# Reshaping a minibinder against a redoxin domain

A tryptophan in the short stretch between two cysteines is the landmark of this site, which lies on a redoxin domain-containing protein from Pseudomonadota.

Target sequence: MRGPLRSSLARGLVLLTGLALMTAGCRAETGVVPPAPAPAFTHTAPAQWIGSPPLTLAALRGKVVLLDVWAFECWNCYRSFPWLNAMAARLEPRGLQVIGVHTPEFDREKDRGRLEAKVAEFGLHHPVMIDNDWSYWNALGNRYWPAWYVLDRQGRIRGRFIGETHAGDAQAQRIEALIETLLTEPG

Starting minibinder, 63 residues: MTFEERFDENRERLRDLFARQEYLSRELAEAVDEGDDERTDELYFQLDNVRGSAEHILDEIAR

Predicted complex (target, then binder):
């Protein structure tokens, strides 16, 4: 019997040999990545920041940075905040800086007053950069909510992780282990 | 916000989420057909997020 499965299997066999290795190596949805400079923050006006003056990567040099790309109607983002807040409380005294990047999925998420209310409701005490024009989302090459970017003390991306994260799960353990490692590296 | 305003807003949120789900489902089918595993995984997570958001809104409406 000759069907679509035979042609897919033959194509899949060739692709598995070569592209499986390349796909495995290029499949960087979650995990540690080769160091690359993070893009500069694309929002520099005070009105585009909640909970701090505008920050720059230059001013953050010497700190390990966790970027949380989120939107306030994103349920999986919300479900990750208990973990994020607990981890931030534990690691920020040791040189971690958490920064929220709020990139809206819907136009109603562009309202600063609603965003400020959600930041308070969710107990987010770290700075939030308002990315209403998606310029930082695009500079990161980001494609999903939530997404987590771990920057070393020199402002290089060392890890990219995607999706809902909970205390004690495999992703939380990988993010925290990377942050712990980077905190031991010299500034 | 009044009850009517909150109800109207939740209806608009659900409408947007269902339209988003329809779009993402078409994108997912395309990614699977092309064998794009990275995009397939990303779209699966986005669809899961849309489902969760809609369920949360429905729970709010039902009280």
């Amino acid at each position: 019997m000759r069907g679509p499965l035979r042609s897919s299997l033959a194509r899949g066999l060739v692709l598995l040999t070569g592209l499986a290795l390349m796909t495995a190596g290029c499949r960087a949805e979650t995990g540690v990545v080769p160091p690359a400079p993070a893009p500069a923050f694309t929002h520099t006006a005070p009105a585009q920041w909640i909970g701090s003056p505008p920050l720059t990567l230059a001013a953050l040099r010497g700190k390990v940075v966790l970027l949380d790309v989120w939107a306030f109607e994103c349920w999986n983002c919300y479900r990750s905040f208990p973990w994020l807040n607990a981890m931030a409380a534990r690691l920020e005294p040791r040189g971690l800086q958490v920064i929220g990047v709020h990139t809206p999925e819907f136009d109603r998420e562009k309202d600063r007053g609603r965003l400020e209310a959600k930041v308070a409701e969710f107990g987010l005490h770290h700075p939030v950069m308002i990315d209403n024009d998606w310029s930082y989302w695009n500079a990161l090459g980001n494609r999903y909510w939530p997404a987590w970017y771990v920057l070393d003390r020199q402002g290089r991306i060392r890890g990219r992780f995607i999706g809902e994260t909970h205390a004690g799960d495999a992703q939380a353990q990988r993010i925290e282990a990377l942050i712990e490692t980077l905190l031991t590296e010299p500034g | 916000m009044t009850f009517e305003e909150r109800f109207d807003e939740n209806r608009e949120r659900l409408r947007d989420l269902f339209a988003r789900q329809e779009y993402l489902s078409r994108e997912l089918a395309e990614a699977v057909d092309e064998g794009d595993d990275e995009r397939t995984d990303e779209l699966y997570f986005q669809l899961d997020n849309v489902r969760g958001s809609a369920e949360h809104i429905l729970d709010e409406i039902a009280r």

Every structure and binding outcome described here was predicted by computer, and none was measured.

That tryptophan, the target's Trp75, lay against binder helix 2, as did the target's Asn76, Arg143 and Tyr144. Binder helix 1 covered the target's Phe106 and its charged neighbours Glu73, Glu105, Arg108 and Arg114. Each trial mutated the working design, meaning the best binder found up to that point.

## Trial 1

Three mutations went into helix 2: glutamate 42 to isoleucine, tyrosine 44 to histidine and phenylalanine 45 to tyrosine. Glu42 had formed a salt bridge with target Arg143, Tyr44 had no stable partner, and Phe45 had rested on target Tyr144.

Predicted binding was stronger, and all three were kept. Ile42 lay against the target's Arg143 and Tyr144. Tyr45 nestled among target Tyr144, Trp145 and Gly163, hydrogen bonding to Asn76 and the backbones of Trp145 and Glu164. Better packing and the added hydroxyl probably helped, though no mutation was tested alone.

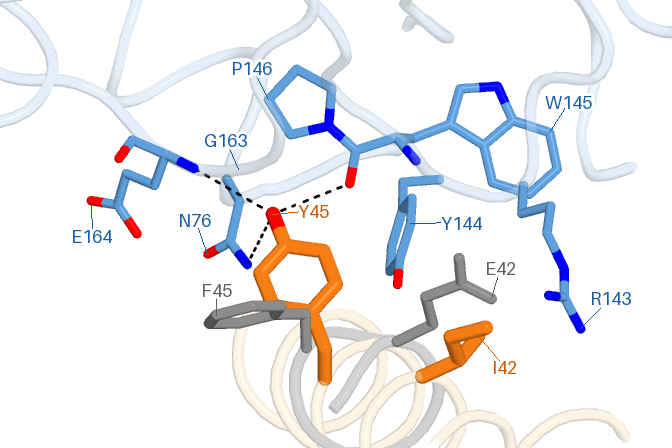
Phenylalanine 45 to tyrosine and glutamate 42 to isoleucine, with old side chains gray, new ones orange, and target residues including Asn76, Arg143, Tyr144 and Trp145 blue. The close-ups each come from a single predicted structure, whose polar contacts are dashed; the text goes by what most predictions agree on, which may be fewer bonds.

## Trial 2

This trial combined arginine 13 to aspartate, glutamine 46 to tryptophan and serine 53 to asparagine. On helix 1, Arg13 had paired with target Glu73 and touched Arg108. On helix 2, the other two had hydrogen bonded to target backbone, Gln46 at Arg143 and Ser53 at Glu73 and Trp75.

The set was expected to reduce affinity greatly and was discarded. The binder could not be placed reliably, so the charge reversal and both larger side chains remained suspects.

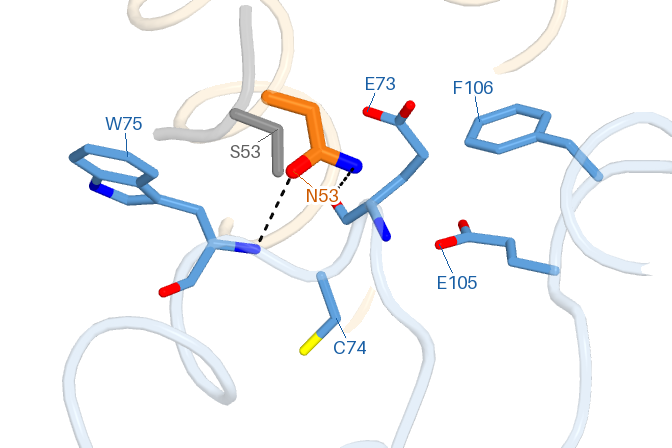
Serine 53 to asparagine, with target Glu73, Cys74, Trp75, Glu105 and Phe106.

## Trial 3

Aspartate 41 to glutamate lengthened a helix 2 residue that had no lasting hold on the target. Predicted binding was essentially unchanged, and aspartate stayed. Glu41 found no partner either, so the extra reach apparently offered little.

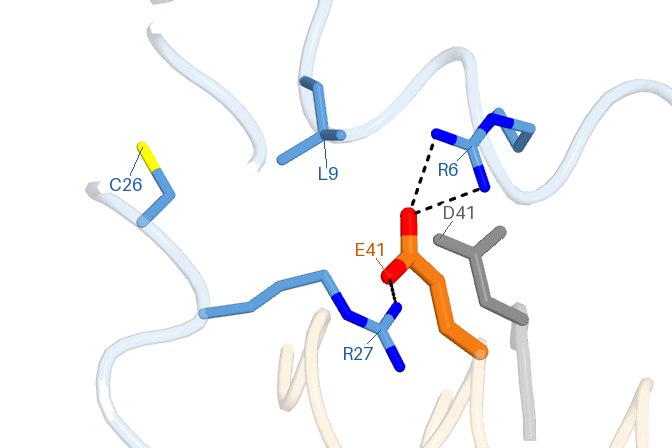
Aspartate 41 to glutamate, with target Arg6, Leu9, Cys26 and Arg27.

## Trial 4

Glutamine 46 to glutamate replaced the amide that hydrogen bonded to the backbone of target Arg143. Predicted binding came out weaker, and the mutation was dropped. Glu46 made no stable contact, while binder Tyr45 lost its bond to target Asn76 and binder Glu12 its salt bridge to target Arg108. The acid seems to have given up an interaction without supplying another.

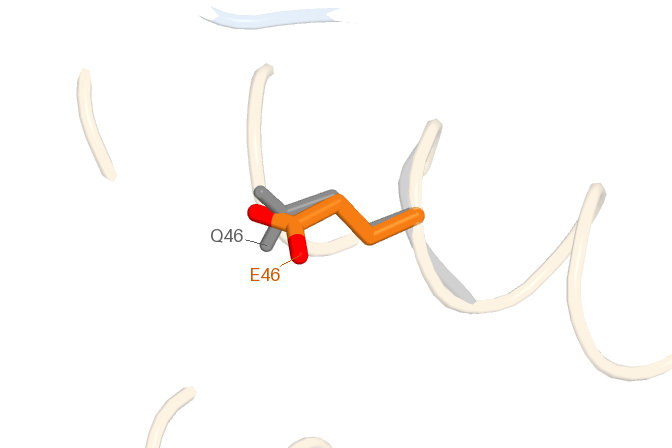
Glutamine 46 to glutamate, with the old binder overlaid on the new pose and no target residue near enough to draw.

## Trial 5

Histidine 56 to phenylalanine exchanged the helix 2 ring that leaned on target Trp75. This was expected to reduce affinity, so histidine remained. Phe56 did not maintain the contact, suggesting that the smaller, polar ring suited the tryptophan better.

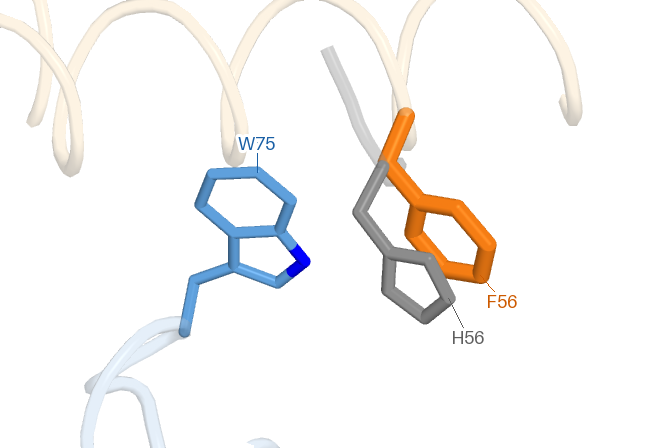
Histidine 56 to phenylalanine, with target Trp75.

## Trial 6

Leucine 17 to phenylalanine, isoleucine 42 to glutamine and glycine 52 to leucine came together. Leu17 on helix 1 had touched target Phe106, Ile42 had covered target Arg143 and Tyr144, and Gly52 on helix 2 had grazed target Trp75.

Predicted binding was weaker, and none was kept. Phe17 added contact with target Glu73, Gln42 hydrogen bonded to target Arg143, and Leu52 only brushed the surface. Binder Tyr45, however, lost its bond to target Asn76 and its packing against Trp145. Those losses may have outweighed the gains, but no single mutation could be blamed.

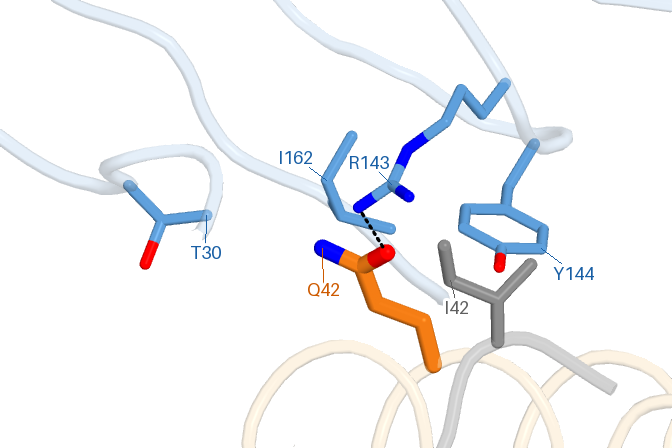
Isoleucine 42 to glutamine, with target Thr30, Arg143, Tyr144 and Ile162.

## Trial 7

Glutamate 12 to glycine removed a helix 1 side chain that formed a salt bridge with target Arg108. Predicted affinity hardly moved, and the working design stood. Gly12 only skimmed the arginine, so the bridge was probably worth little, as is common for exposed ion pairs.

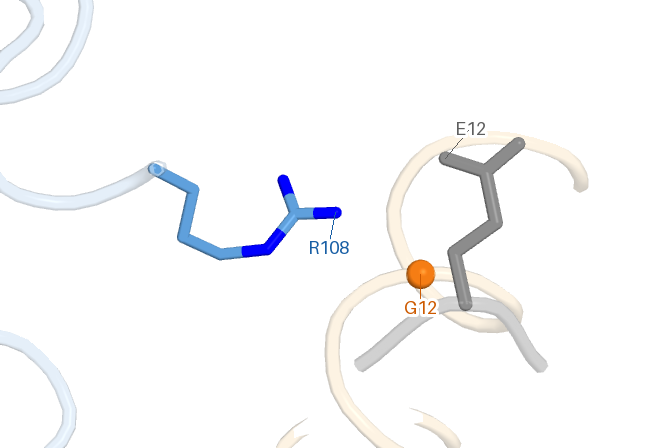
Glutamate 12 to glycine, with target Arg108.

## Trial 8

Glutamate 12 to aspartate shortened the same partner of target Arg108. Modelled binding stayed about level, and glutamate was retained. A backbone hydrogen bond to the arginine replaced the salt bridge, again suggesting a tolerant position.

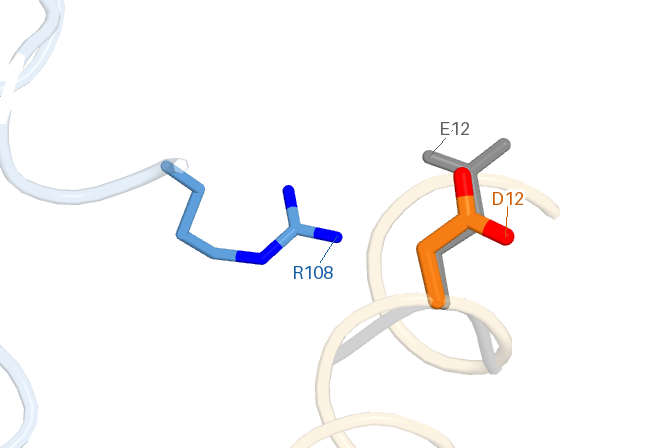
Glutamate 12 to aspartate beside target Arg108, with the old binder overlaid on the new pose.

## Trial 9

Glutamine 46 to arginine altered the residue bonded to the backbone of target Arg143. The mutation was expected to enhance affinity and joined the working design. Arg46 traded that bond for a salt bridge with target Glu105. Charge complementarity was the likely reason, and it would also help explain why glutamate fared poorly here.

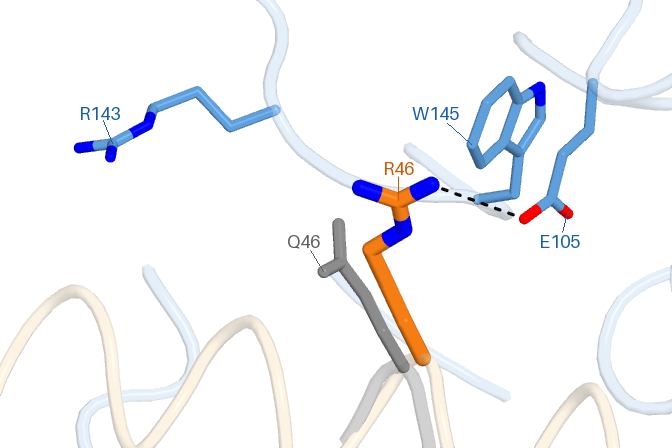
Glutamine 46 to arginine, with target Glu105, Arg143 and Trp145.

## Trial 10

Glycine 52 to aspartate added a side chain where the binder had only glancing contact with target Trp75. Predicted binding grew stronger, and the mutation was carried forward. Asp52 hydrogen bonded to target Asn76 and formed a salt bridge with target Arg79, polar interactions that leucine could not offer and that plausibly drove the gain. Binder Asn49 also switched its hydrogen bonding from the target backbone at Trp75 and Asn76 to that at Trp145.

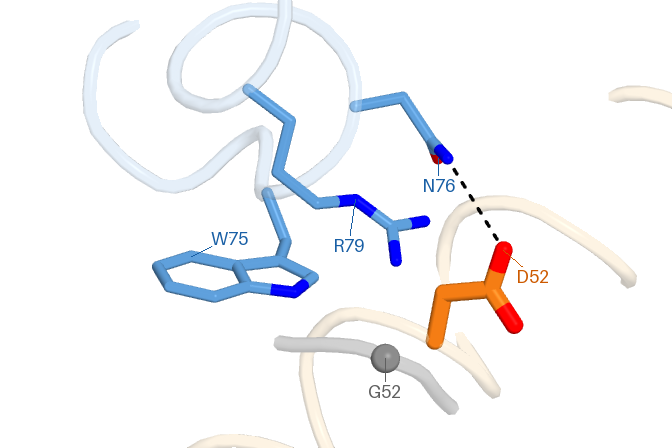
Glycine 52 to aspartate, with target Trp75, Asn76 and Arg79.

## Trial 11

Serine 53 to threonine put a methyl beside the hydroxyl that bonded to the backbones of target Glu73 and Trp75. The result was weaker predicted binding, so serine stayed. Thr53 kept those bonds, leaving the loss unexplained by contacts, though a branched side chain may fit this helical position less comfortably.

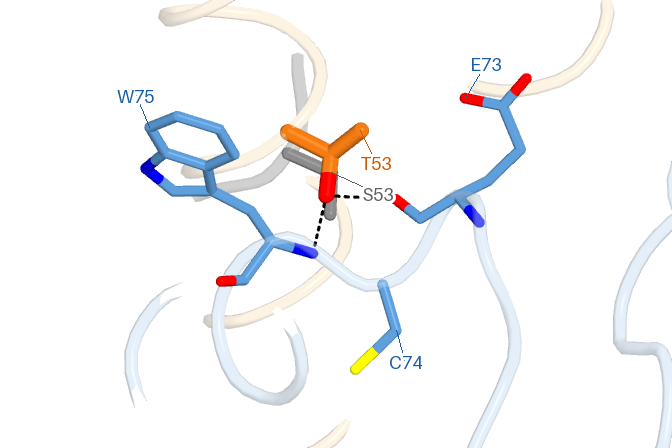
Serine 53 to threonine, with target Glu73, Cys74 and Trp75.

## Trial 12

Asparagine 49 to valine replaced the helix 2 amide bonded to the backbone of target Trp145. Predicted binding was far weaker, and the mutation was rejected. The binder shifted, with Val49 settling against target Cys74 and Asn76. Valine's side chain cannot hydrogen bond, so a polar anchor had probably been lost.

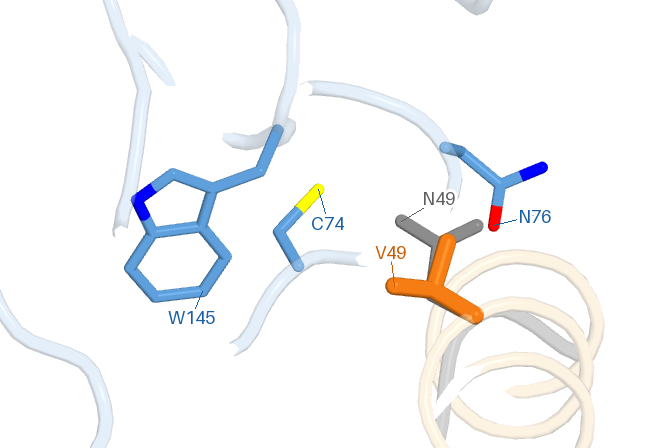
Asparagine 49 to valine, with target Cys74, Asn76 and Trp145.

## Trial 13

Aspartate 48 to glycine removed a helix 2 side chain that by then had no persistent target contact. This was expected to enhance affinity, and it was adopted. Gly48 had no partner either, so the contacts gave no explanation. Relief of repulsion is possible, since Asp48 had sat near target Glu164 in the starting complex.

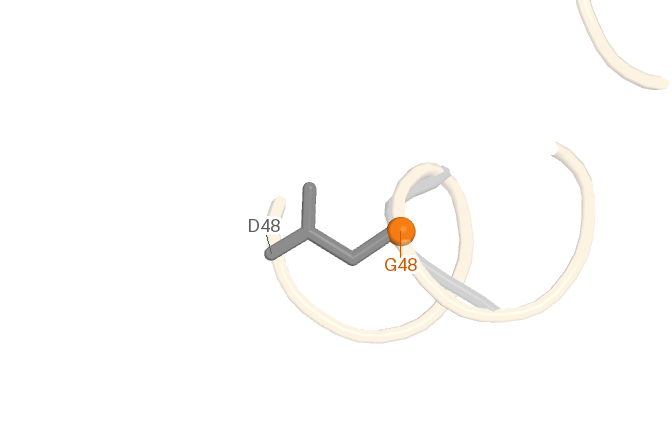
Aspartate 48 to glycine, with no target residue near enough to draw.

## Trial 14

Isoleucine 42 to aspartate put a charge on the residue lying across target Arg143 and Tyr144. Predicted affinity fell sharply, and isoleucine was retained. Asp42 gained a salt bridge to that arginine and a hydrogen bond to that tyrosine, but binder Tyr45 lost its bond to target Trp145 and binder Arg46 its bridge to target Glu105. The local gains apparently cost more valuable neighbouring interactions.

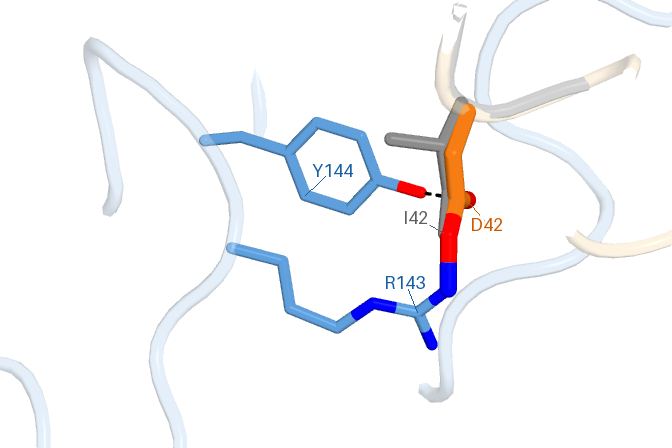
Isoleucine 42 to aspartate beside target Arg143 and Tyr144, with the old binder overlaid on the new pose.

## Trial 15

Aspartate 41 to glutamate recurred, now with Asp41 forming a salt bridge to target Arg27. Predicted binding was much the same, and the working design stood. The binder shifted and Glu41 merely brushed target Tyr144, suggesting that the bridge was dispensable.

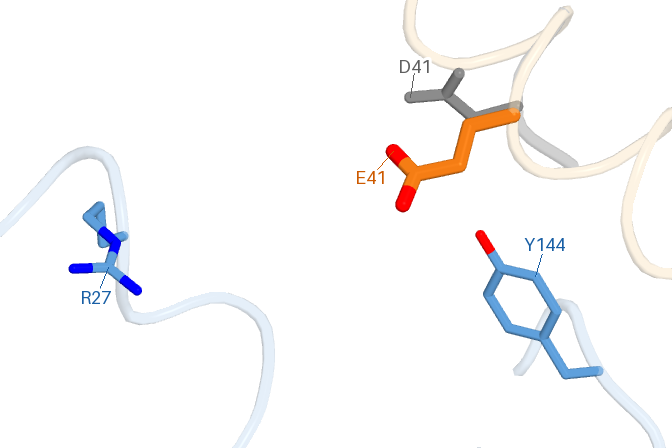
Aspartate 41 to glutamate, with target Arg27 and Tyr144.

## What this target wants

The best design emerged from trial 13, carrying Ile42, His44, Tyr45, Arg46, Gly48 and Asp52. Its interface was modelled with confidence, and its predicted binding was far stronger than at the start.

Final sequence: MTFEERFDENRERLRDLFARQEYLSRELAEAVDEGDDERTDILHYRLGNVRDSAEHILDEIAR

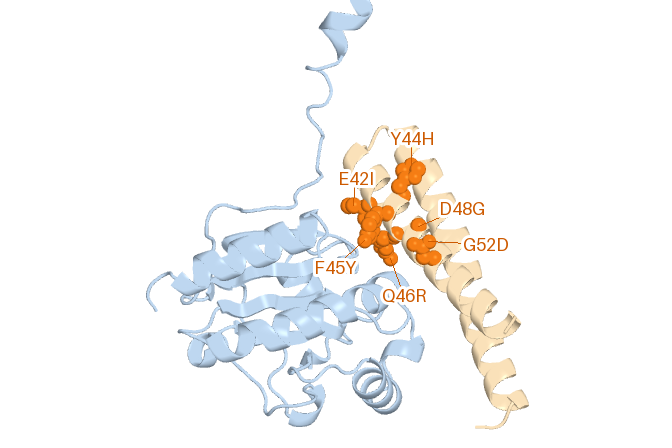
The final complex, with the target pale blue, the binder pale orange and side chains that differ from the start as orange spheres.

On binder helix 2, the predictions favored complementary charges, with arginine at 46 facing target Glu105 and aspartate at 52 facing target Arg79. They preferred hydrophobic isoleucine at 42 and tyrosine at 45 against the target's Arg143 to Trp145 loop, although the tyrosine was never tested alone. They also favored small polar side chains that bond to target backbone, asparagine at 49 and serine at 53, along with histidine at 56 against target Trp75 and glycine over aspartate at 48.

On helix 1, Asp16, Leu17 and Arg20 covered target Phe106 while Arg13 paired with target Glu73, but their individual worth was not established. Binder positions 12 and 41 tolerated the mutations tried. The predictions argued against aspartate at 42, glutamate at 46, valine at 49, threonine at 53 and phenylalanine at 56, and in general favored judging a new contact by what it cost its neighbours.